Biochemist: How does a binder cover a greasy helical surface while also satisfying the backbone polar groups of a neighbouring loop? That is the problem posed by this nitroreductase family deazaflavin-dependent oxidoreductase from Gammaproteobacteria.

The target sequence: MKRIRLVVEKTKASNGVPPGWLVKLFTRINVMVYRGSRGRLMNTLAGRPICLVEMIGRRSQKTITIPLMYVPDSERVYLVASQGGAPRHPAWYYNLIDNPNVVILAAGTRRAMRAEVIEGSARSKVWRRCVECYPEYEVYRTRTDREIPVFVCRPLMS

The starting 66-residue minibinder: DEDELLREAFRLLQKANDKLGKFFMGGNGKISREELRQIVNYFKEAFKLLAKYVRRRARRRRRRRR

This is the structural model for those sequences.
């Protein structure tokens, strides 16, 4: 009993979820700065390179832009819906399922792309490459029972 | 000197972004109150520096025109 209460109190003191309005504000600032600097400024999250993904919000049906960590592979881009190993998919996963045609701004280049979830042995190969770039994806995988979705984004036109 | 204000402001914005990114990437979706305070403080300081830059730039333009 006392041991359980102490662990809960330490968890409450050291763990919190930032308010949604704060996340939205920081996202808006990141998007504005990244876009305005053509990807030269505010271009990492947790020290890893990011892109901007313009997508249609599932609920709002409006165009939104969010910064996401990505893995480039030739003309393709991989997006990993890890959410740090959380038990549910991130909201942007559902946006891409509903509306897979997106615009990706990465390394100063803006491209129209189609995002598709990849499965089976092809997923295993892509997952391995993603882990080579970002070893923490393997840690996130062990935190959850869900299979972390991986999107392969391919150019729509040249 | 004015360039230093910009460089420091964007360095602080990048630090805030990296700490917030850890919340999404590594902390099981969680962030401590102290980390949240640090993120907010980085943004506050960055915007103070940007405001100072804008004011100095405006004064310099006026002096050059006179």
């Amino acid at each position: 009993m006392k041991r359980i209460r102490l662990v809960v109190e330490k968890t409450k003191a050291s763990n919190g979820v930032p308010p949604g309005w704060l996340v939205k504000l920081f996202t808006r600032i990141n998007v504005m700065v990244y876009r305005g600097s053509r990807g030269r400024l505010m271009n990492t999250l947790a020290g890893r390179p990011i892109c901007l993904v313009e997508m249609i919000g599932r609920r709002s049906q409006k165009t939104i832009t969010i910064p996401l960590m990505y893995v480039p592979d030739s003309e393709r881009v991989y997006l990993v819906a890890s959410q740090g190993g959380a038990p549910r998919h991130p909201a942007w996963y559902y946006n891409l399922i509903d509306n897979p045609n997106v615009v990706i701004l990465a390394a100063g280049t803006r491209r129209a792309m189609r995002a598709e979830v990849i499965e089976g042995s092809a997923r295993s190969k892509v997952w391995r490459r993603c882990v080579e770039c970002y070893p923490e994806y393997e840690v996130y995988r062990t935190r959850t029972d869900r299979e972390i979705p991986v999107f392969v984004c391919r150019p729509l036109m040249s | 000197d004015e360039d230093e204000l910009l460089r420091e402001a964007f360095r602080l914005l990048q630090k805030a972004n990296d700490k917030l990114g850890k919340f999404f990437m590594g902390g099981n979706g969680k962030i401590s109150r102290e980390e949240l305070r640090q993120i907010v403080n980085y943004f506050k300081e960055a915007f103070k520096l940007l405001a100072k830059y804008v004011r100095r730039r405006a004064r310099r333009r006026r002096r050059r025109r006179r």

Structural biologist: The binder presents two helices and their connecting loop. All the structures and binding effects we discuss are computed, not measured.

Biochemist: What does F10H+L36N do?

Structural biologist: F10, in the binder's first helix, rests on target V33 and L41; L36, in the second, grazes target L22. The pair is predicted to destabilize the complex. No reliable pose emerges, perhaps because polar side chains suit those greasy partners poorly.

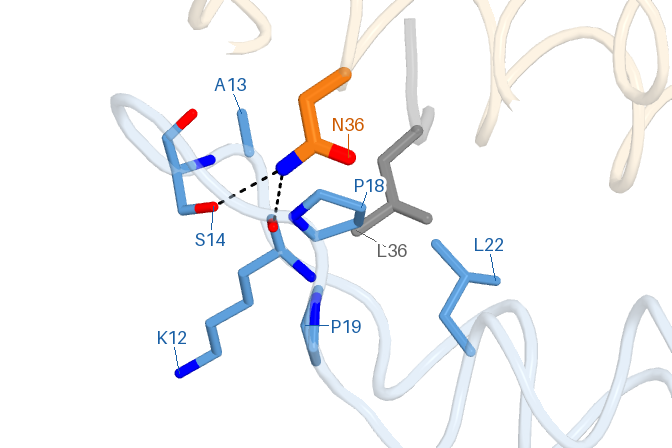
L36N near target P18, P19 and L22, with the old side chain gray, the new one orange and target residues blue. Throughout, dashed lines are the polar contacts of just the one model drawn; only those that persist from model to model count as bonds in the text.

Biochemist: And D18Q+F47L?

Structural biologist: Binder D18 hydrogen-bonds to target T44 and the backbone of A46 and G47, while binder F47 brushes target I29. The modelled interface deteriorates, leaving the placement uncertain. Glutamine may fit that loop less well, though either change could be responsible.

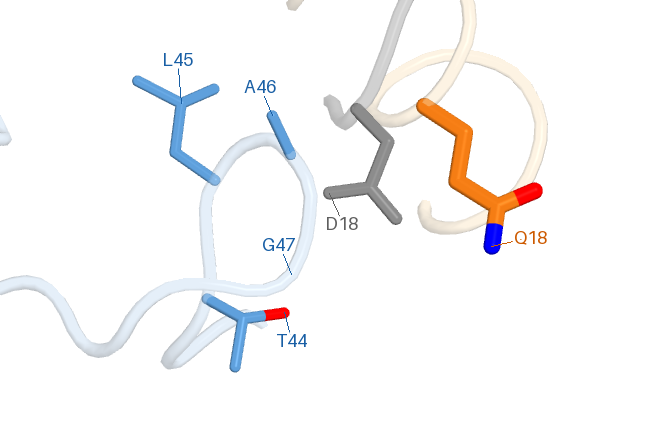
D18Q beside target T44, A46 and G47.

Biochemist: What about Q14Y+D18V?

Structural biologist: Binder Q14 holds the same loop as D18, touching target M42 and hydrogen-bonding to N43 and T44. This variant is predicted to be harmful. It has no dependable pose, plausibly because two polar anchors disappear together.

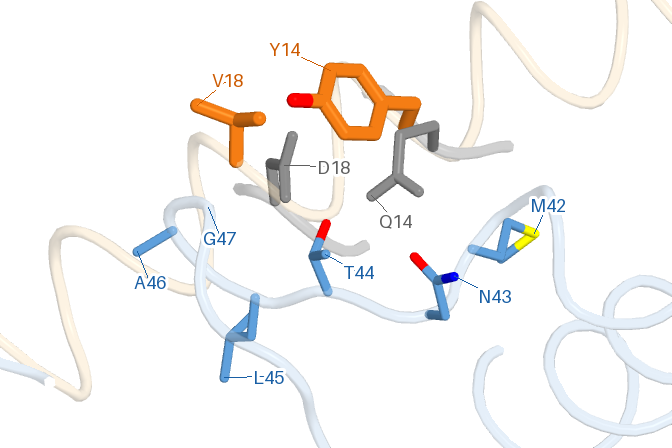
Q14Y+D18V along target residues M42 to G47.

Biochemist: How does L13R+K30I fare?

Structural biologist: Binder L13 leans on target M42, and K30, in the binder's loop, on target N15. The changes are predicted to destabilize the complex. Docking is unresolved; a charge against methionine is one possible cause.

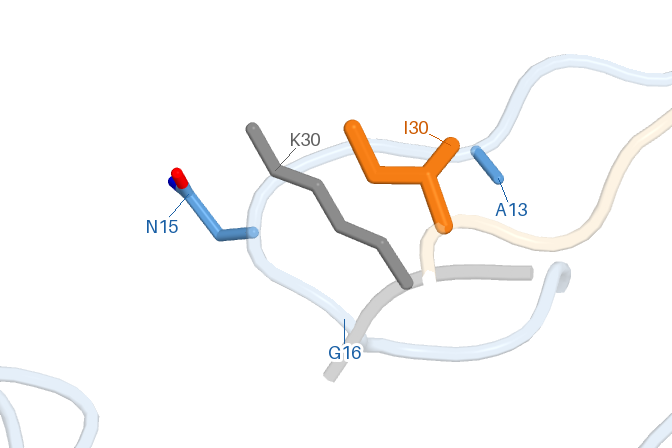
K30I near target A13, N15 and G16.

Biochemist: And I39R alone?

Structural biologist: I39, on the binder's second helix, meets target F26. Arginine is predicted to be harmful. No convincing arrangement remains, suggesting this hydrophobic spot cannot easily accommodate a long, charged side chain.

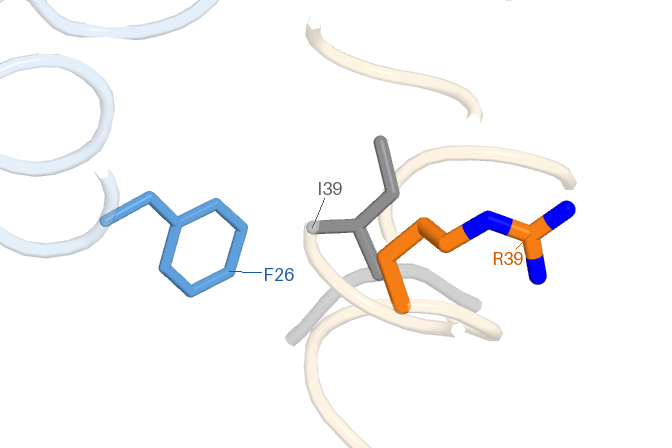
I39R beside target F26.

Biochemist: What about K22R?

Structural biologist: Binder K22 touches target A46. The swap is predicted to be harmless but brings no clear gain, so the starting design remains the current lead. Arginine keeps both the charge and the contact, which probably explains the tie.

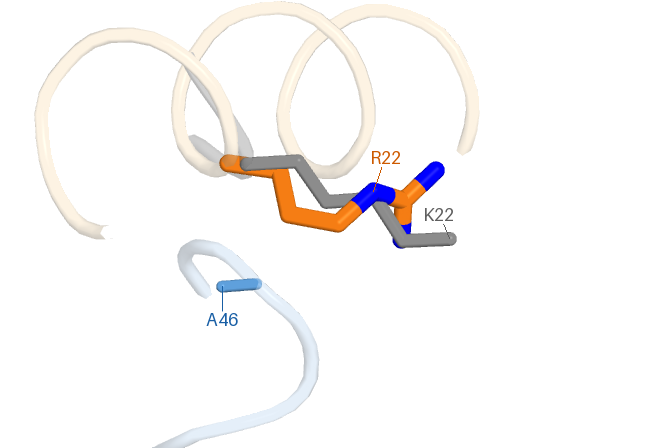
K22R beside target A46.

Biochemist: What happens with I31L+R33P?

Structural biologist: Binder I31 pairs backbones with target G16 and touches P18; binder R33 has no consistent partner. The modelled interface improves, and this becomes the current lead. L31 preserves both contacts, while P33 reaches target K12. Proline might also settle the start of the second helix, but the contributions cannot be separated.

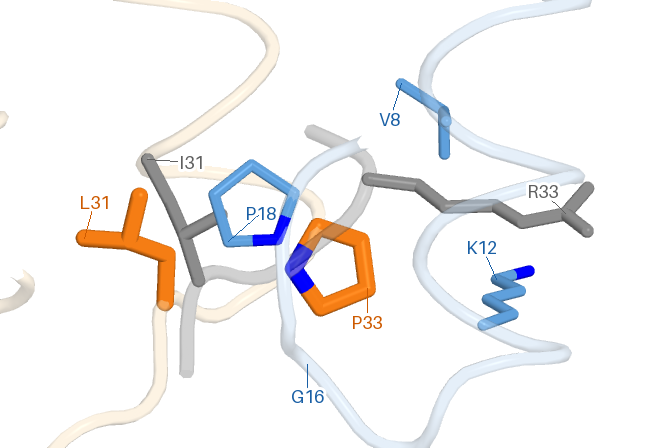
I31L+R33P with target K12, G16 and P18.

Biochemist: From there, F10A+L20V?

Structural biologist: Binder F10 covers target V33 and L41, and binder L20 meets target F26. Shrinking both is predicted to destabilize the complex. The pose becomes uncertain, probably because the shorter side chains cannot reach their partners.

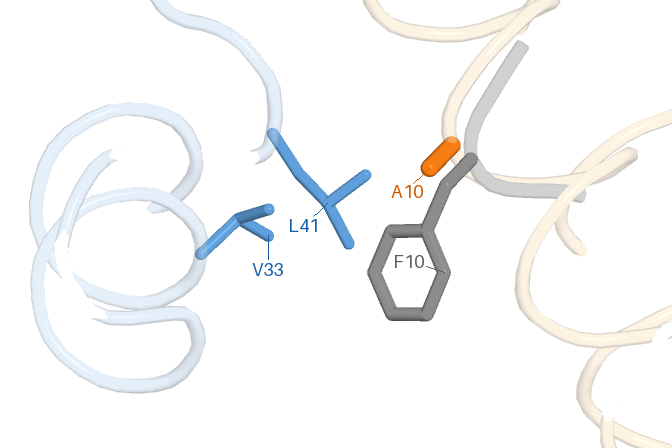
F10A opposite target V33 and L41.

Biochemist: And L20M+L50F?

Structural biologist: Binder L20 sits against target F26, while binder L50 makes no lasting contact. The pair is predicted to be helpful and is carried forward. M20 spans target P18, V23 and F26, and binder F23 gains target V23. F50 still has no steady partner, so methionine's flexible reach is a plausible explanation, though it is not tested alone.

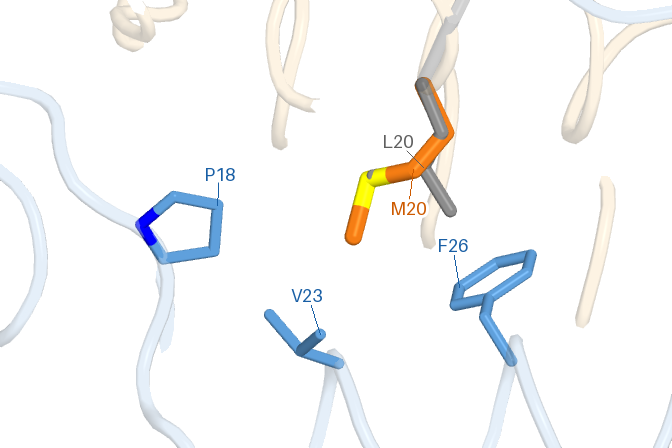
L20M among target P18, V23 and F26.

Biochemist: What does N17L+V40Y give?

Structural biologist: Binder N17 hydrogen-bonds to target N30 and the T44 backbone, and lies against M42 and L45; binder V40 touches target I4. The modelled interface deteriorates. L17 nestles in without those hydrogen bonds, Y40 finds no stable contact, and binder M20 loses target P18 and V23. Greasy contact may be a poor substitute for polar pairing here.

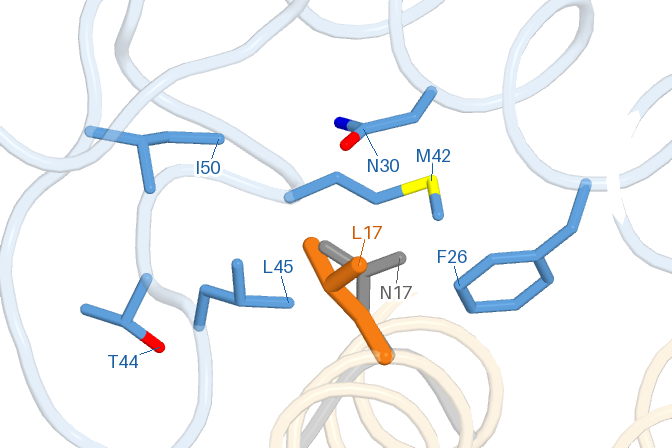
N17L among target F26, N30, M42 and T44.

Biochemist: How about F23W+L36I?

Structural biologist: Binder F23 covers target V17, P18 and V23; binder L36 touches target T11 and P18. This variant is predicted to stabilize the complex and becomes the current lead. W23 keeps the same partners, I36 meets target P18 and P19, and binder I39 gains target L22. The larger ring and altered branching may together fit more snugly.

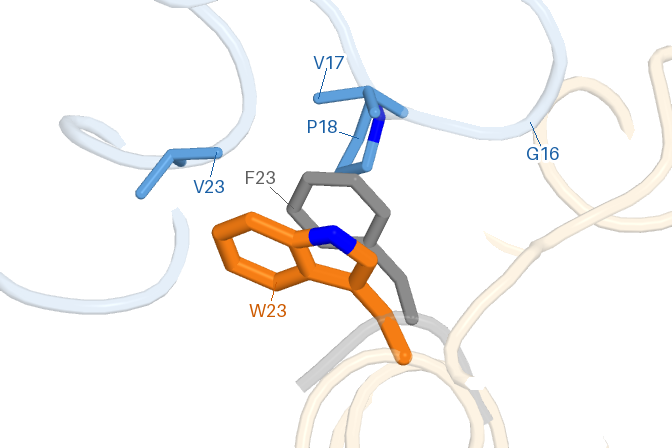
F23W against target V17, P18 and V23.

Biochemist: And Q14I+I36E?

Structural biologist: Binder Q14 hydrogen-bonds along the target backbone from M42 to T44, and binder I36 rests on those two prolines. The modelled interface deteriorates sharply, with no trustworthy pose. Both positions are probably mismatched: isoleucine cannot make side-chain hydrogen bonds, and glutamate brings charge to a nonpolar surface.

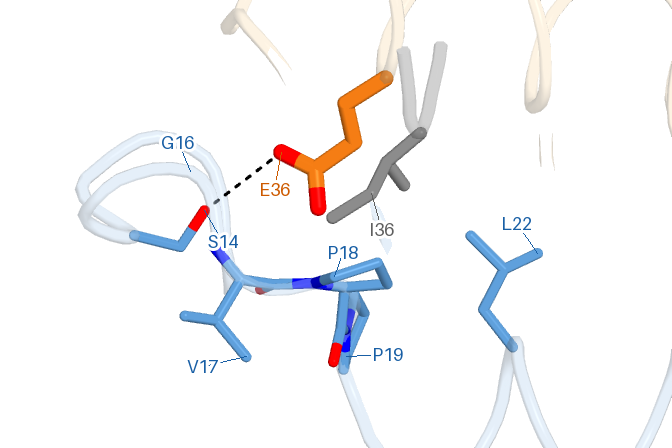
I36E near target P18, P19 and L22.

Biochemist: What of D18E+F47L?

Structural biologist: Binder D18 grips target T44, A46 and G47, and binder F47 now lies on target I29. The combination is predicted to be harmful. E18 only skims target A46, L47 loses steady contact, and binder Q14 partly releases the loop. Aspartate's length may matter, although F47L clouds this comparison as it does for D18Q.

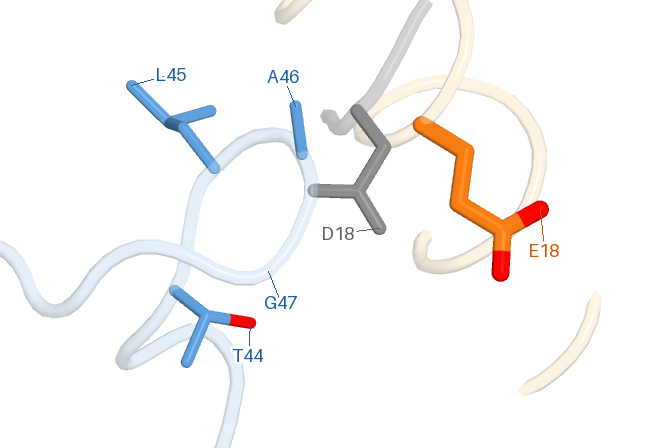
D18E beside target T44, A46 and G47.

Biochemist: And I36A+F43L?

Structural biologist: Binder I36 touches target P18 and P19, while binder F43 spans target L22, L25, F26 and I29. The pair is predicted to destabilize the complex severely. A36 touches target T11 instead, and L43 retains only target F26. Lost hydrophobic coverage is the likely cost.

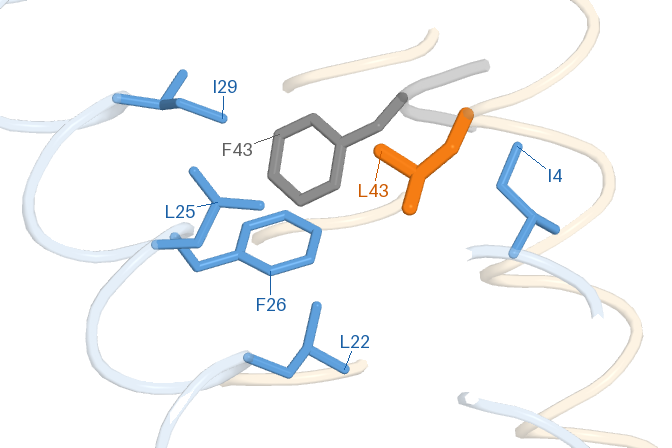
F43L facing target L22, L25, F26 and I29.

Biochemist: What does G26E do?

Structural biologist: G26, in the binder's loop, makes only glancing contact with target Y140. The modelled interface deteriorates. E26 forms backbone hydrogen bonds to target Y140 and R143, so the contacts do not explain the result; the loop may need glycine's conformational freedom.

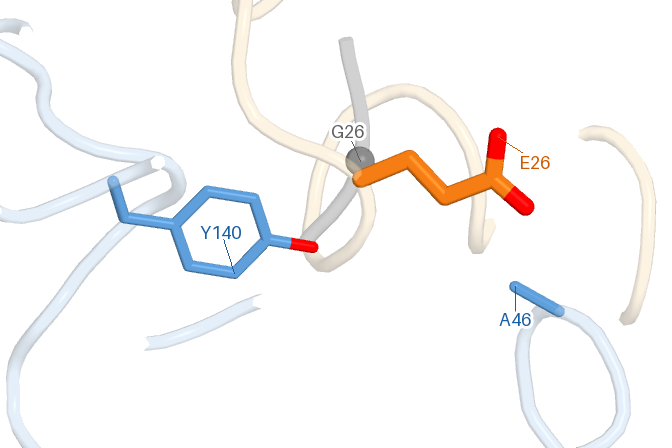
G26E near target A46 and Y140.

Biochemist: And F24Y?

Structural biologist: Binder F24 lies against target F26 and L45. Tyrosine is predicted to be helpful and joins the current lead. It keeps both partners, touches target P67 and hydrogen-bonds to that residue's backbone. The hydroxyl probably adds a polar anchor without sacrificing the ring's packing.

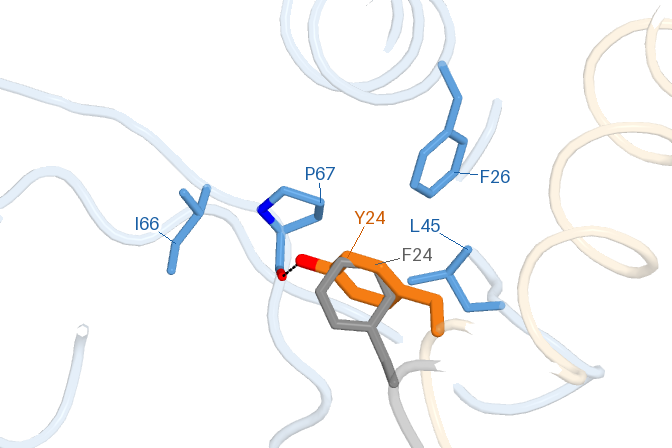
F24Y among target F26, L45 and P67.

Biochemist: How does L13F+R55K fare?

Structural biologist: Binder L13 touches target I29 and M42; binder R55 has no regular partner. The variant is predicted to be harmful. F13 meets the same residues and K55 stays unengaged, so the contacts offer no explanation, though the ring could be too bulky.

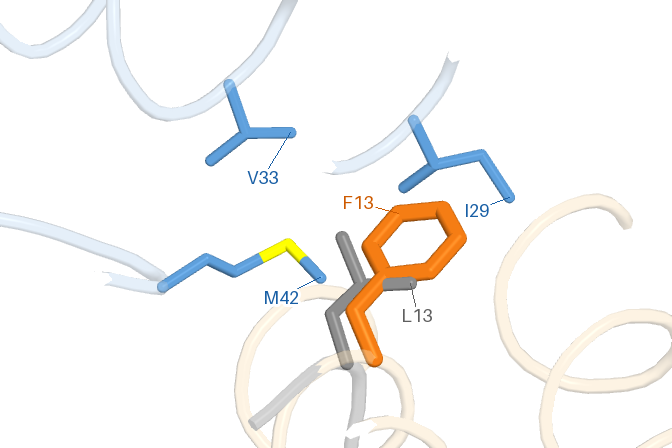
L13F near target I29, V33 and M42.

Biochemist: Which design comes out best overall?

Structural biologist: The one carrying L20M+F23W+F24Y+I31L+R33P+L36I+L50F. Its modelled interface improves greatly over the start and is predicted with confidence.

Its sequence: DEDELLREAFRLLQKANDKMGKWYMGGNGKLSPEEIRQIVNYFKEAFKLFAKYVRRRARRRRRRRR

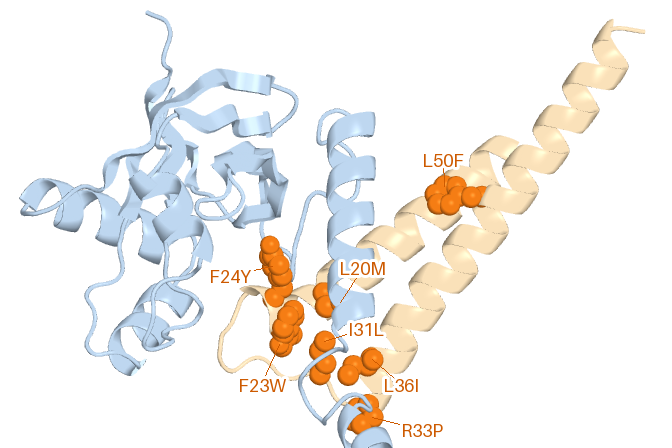
The final complex, with the target pale blue, the binder pale orange and the changed side chains as orange spheres.

Biochemist: So what does this target want from a binder?

Structural biologist: The predictions favor polar anchors flanked by hydrophobic packing. Binder Q14, N17 and D18, two amides and a short acid, hydrogen-bond to the target loop from M42 to G47, with N17 also engaging target N30. Binder Y24 combines aromatic packing with a hydrogen bond to the backbone of target P67.

Around these, they favor aromatic binder F10 and F43, leucine at 13 and flexible M20 against the target's greasy helix. Binder W23, L31 and I36 gather around target P18, with L31 also pairing backbones with target G16. Glycine is preferred to glutamate at binder position 26, while 22 accepts lysine or arginine.

Since most changes come in pairs, individual preferences are tentative. Still, the predictions argue against replacing the polar anchors, shrinking the hydrophobic side chains that cover the helix, or putting charge at binder positions 13, 36 and 39.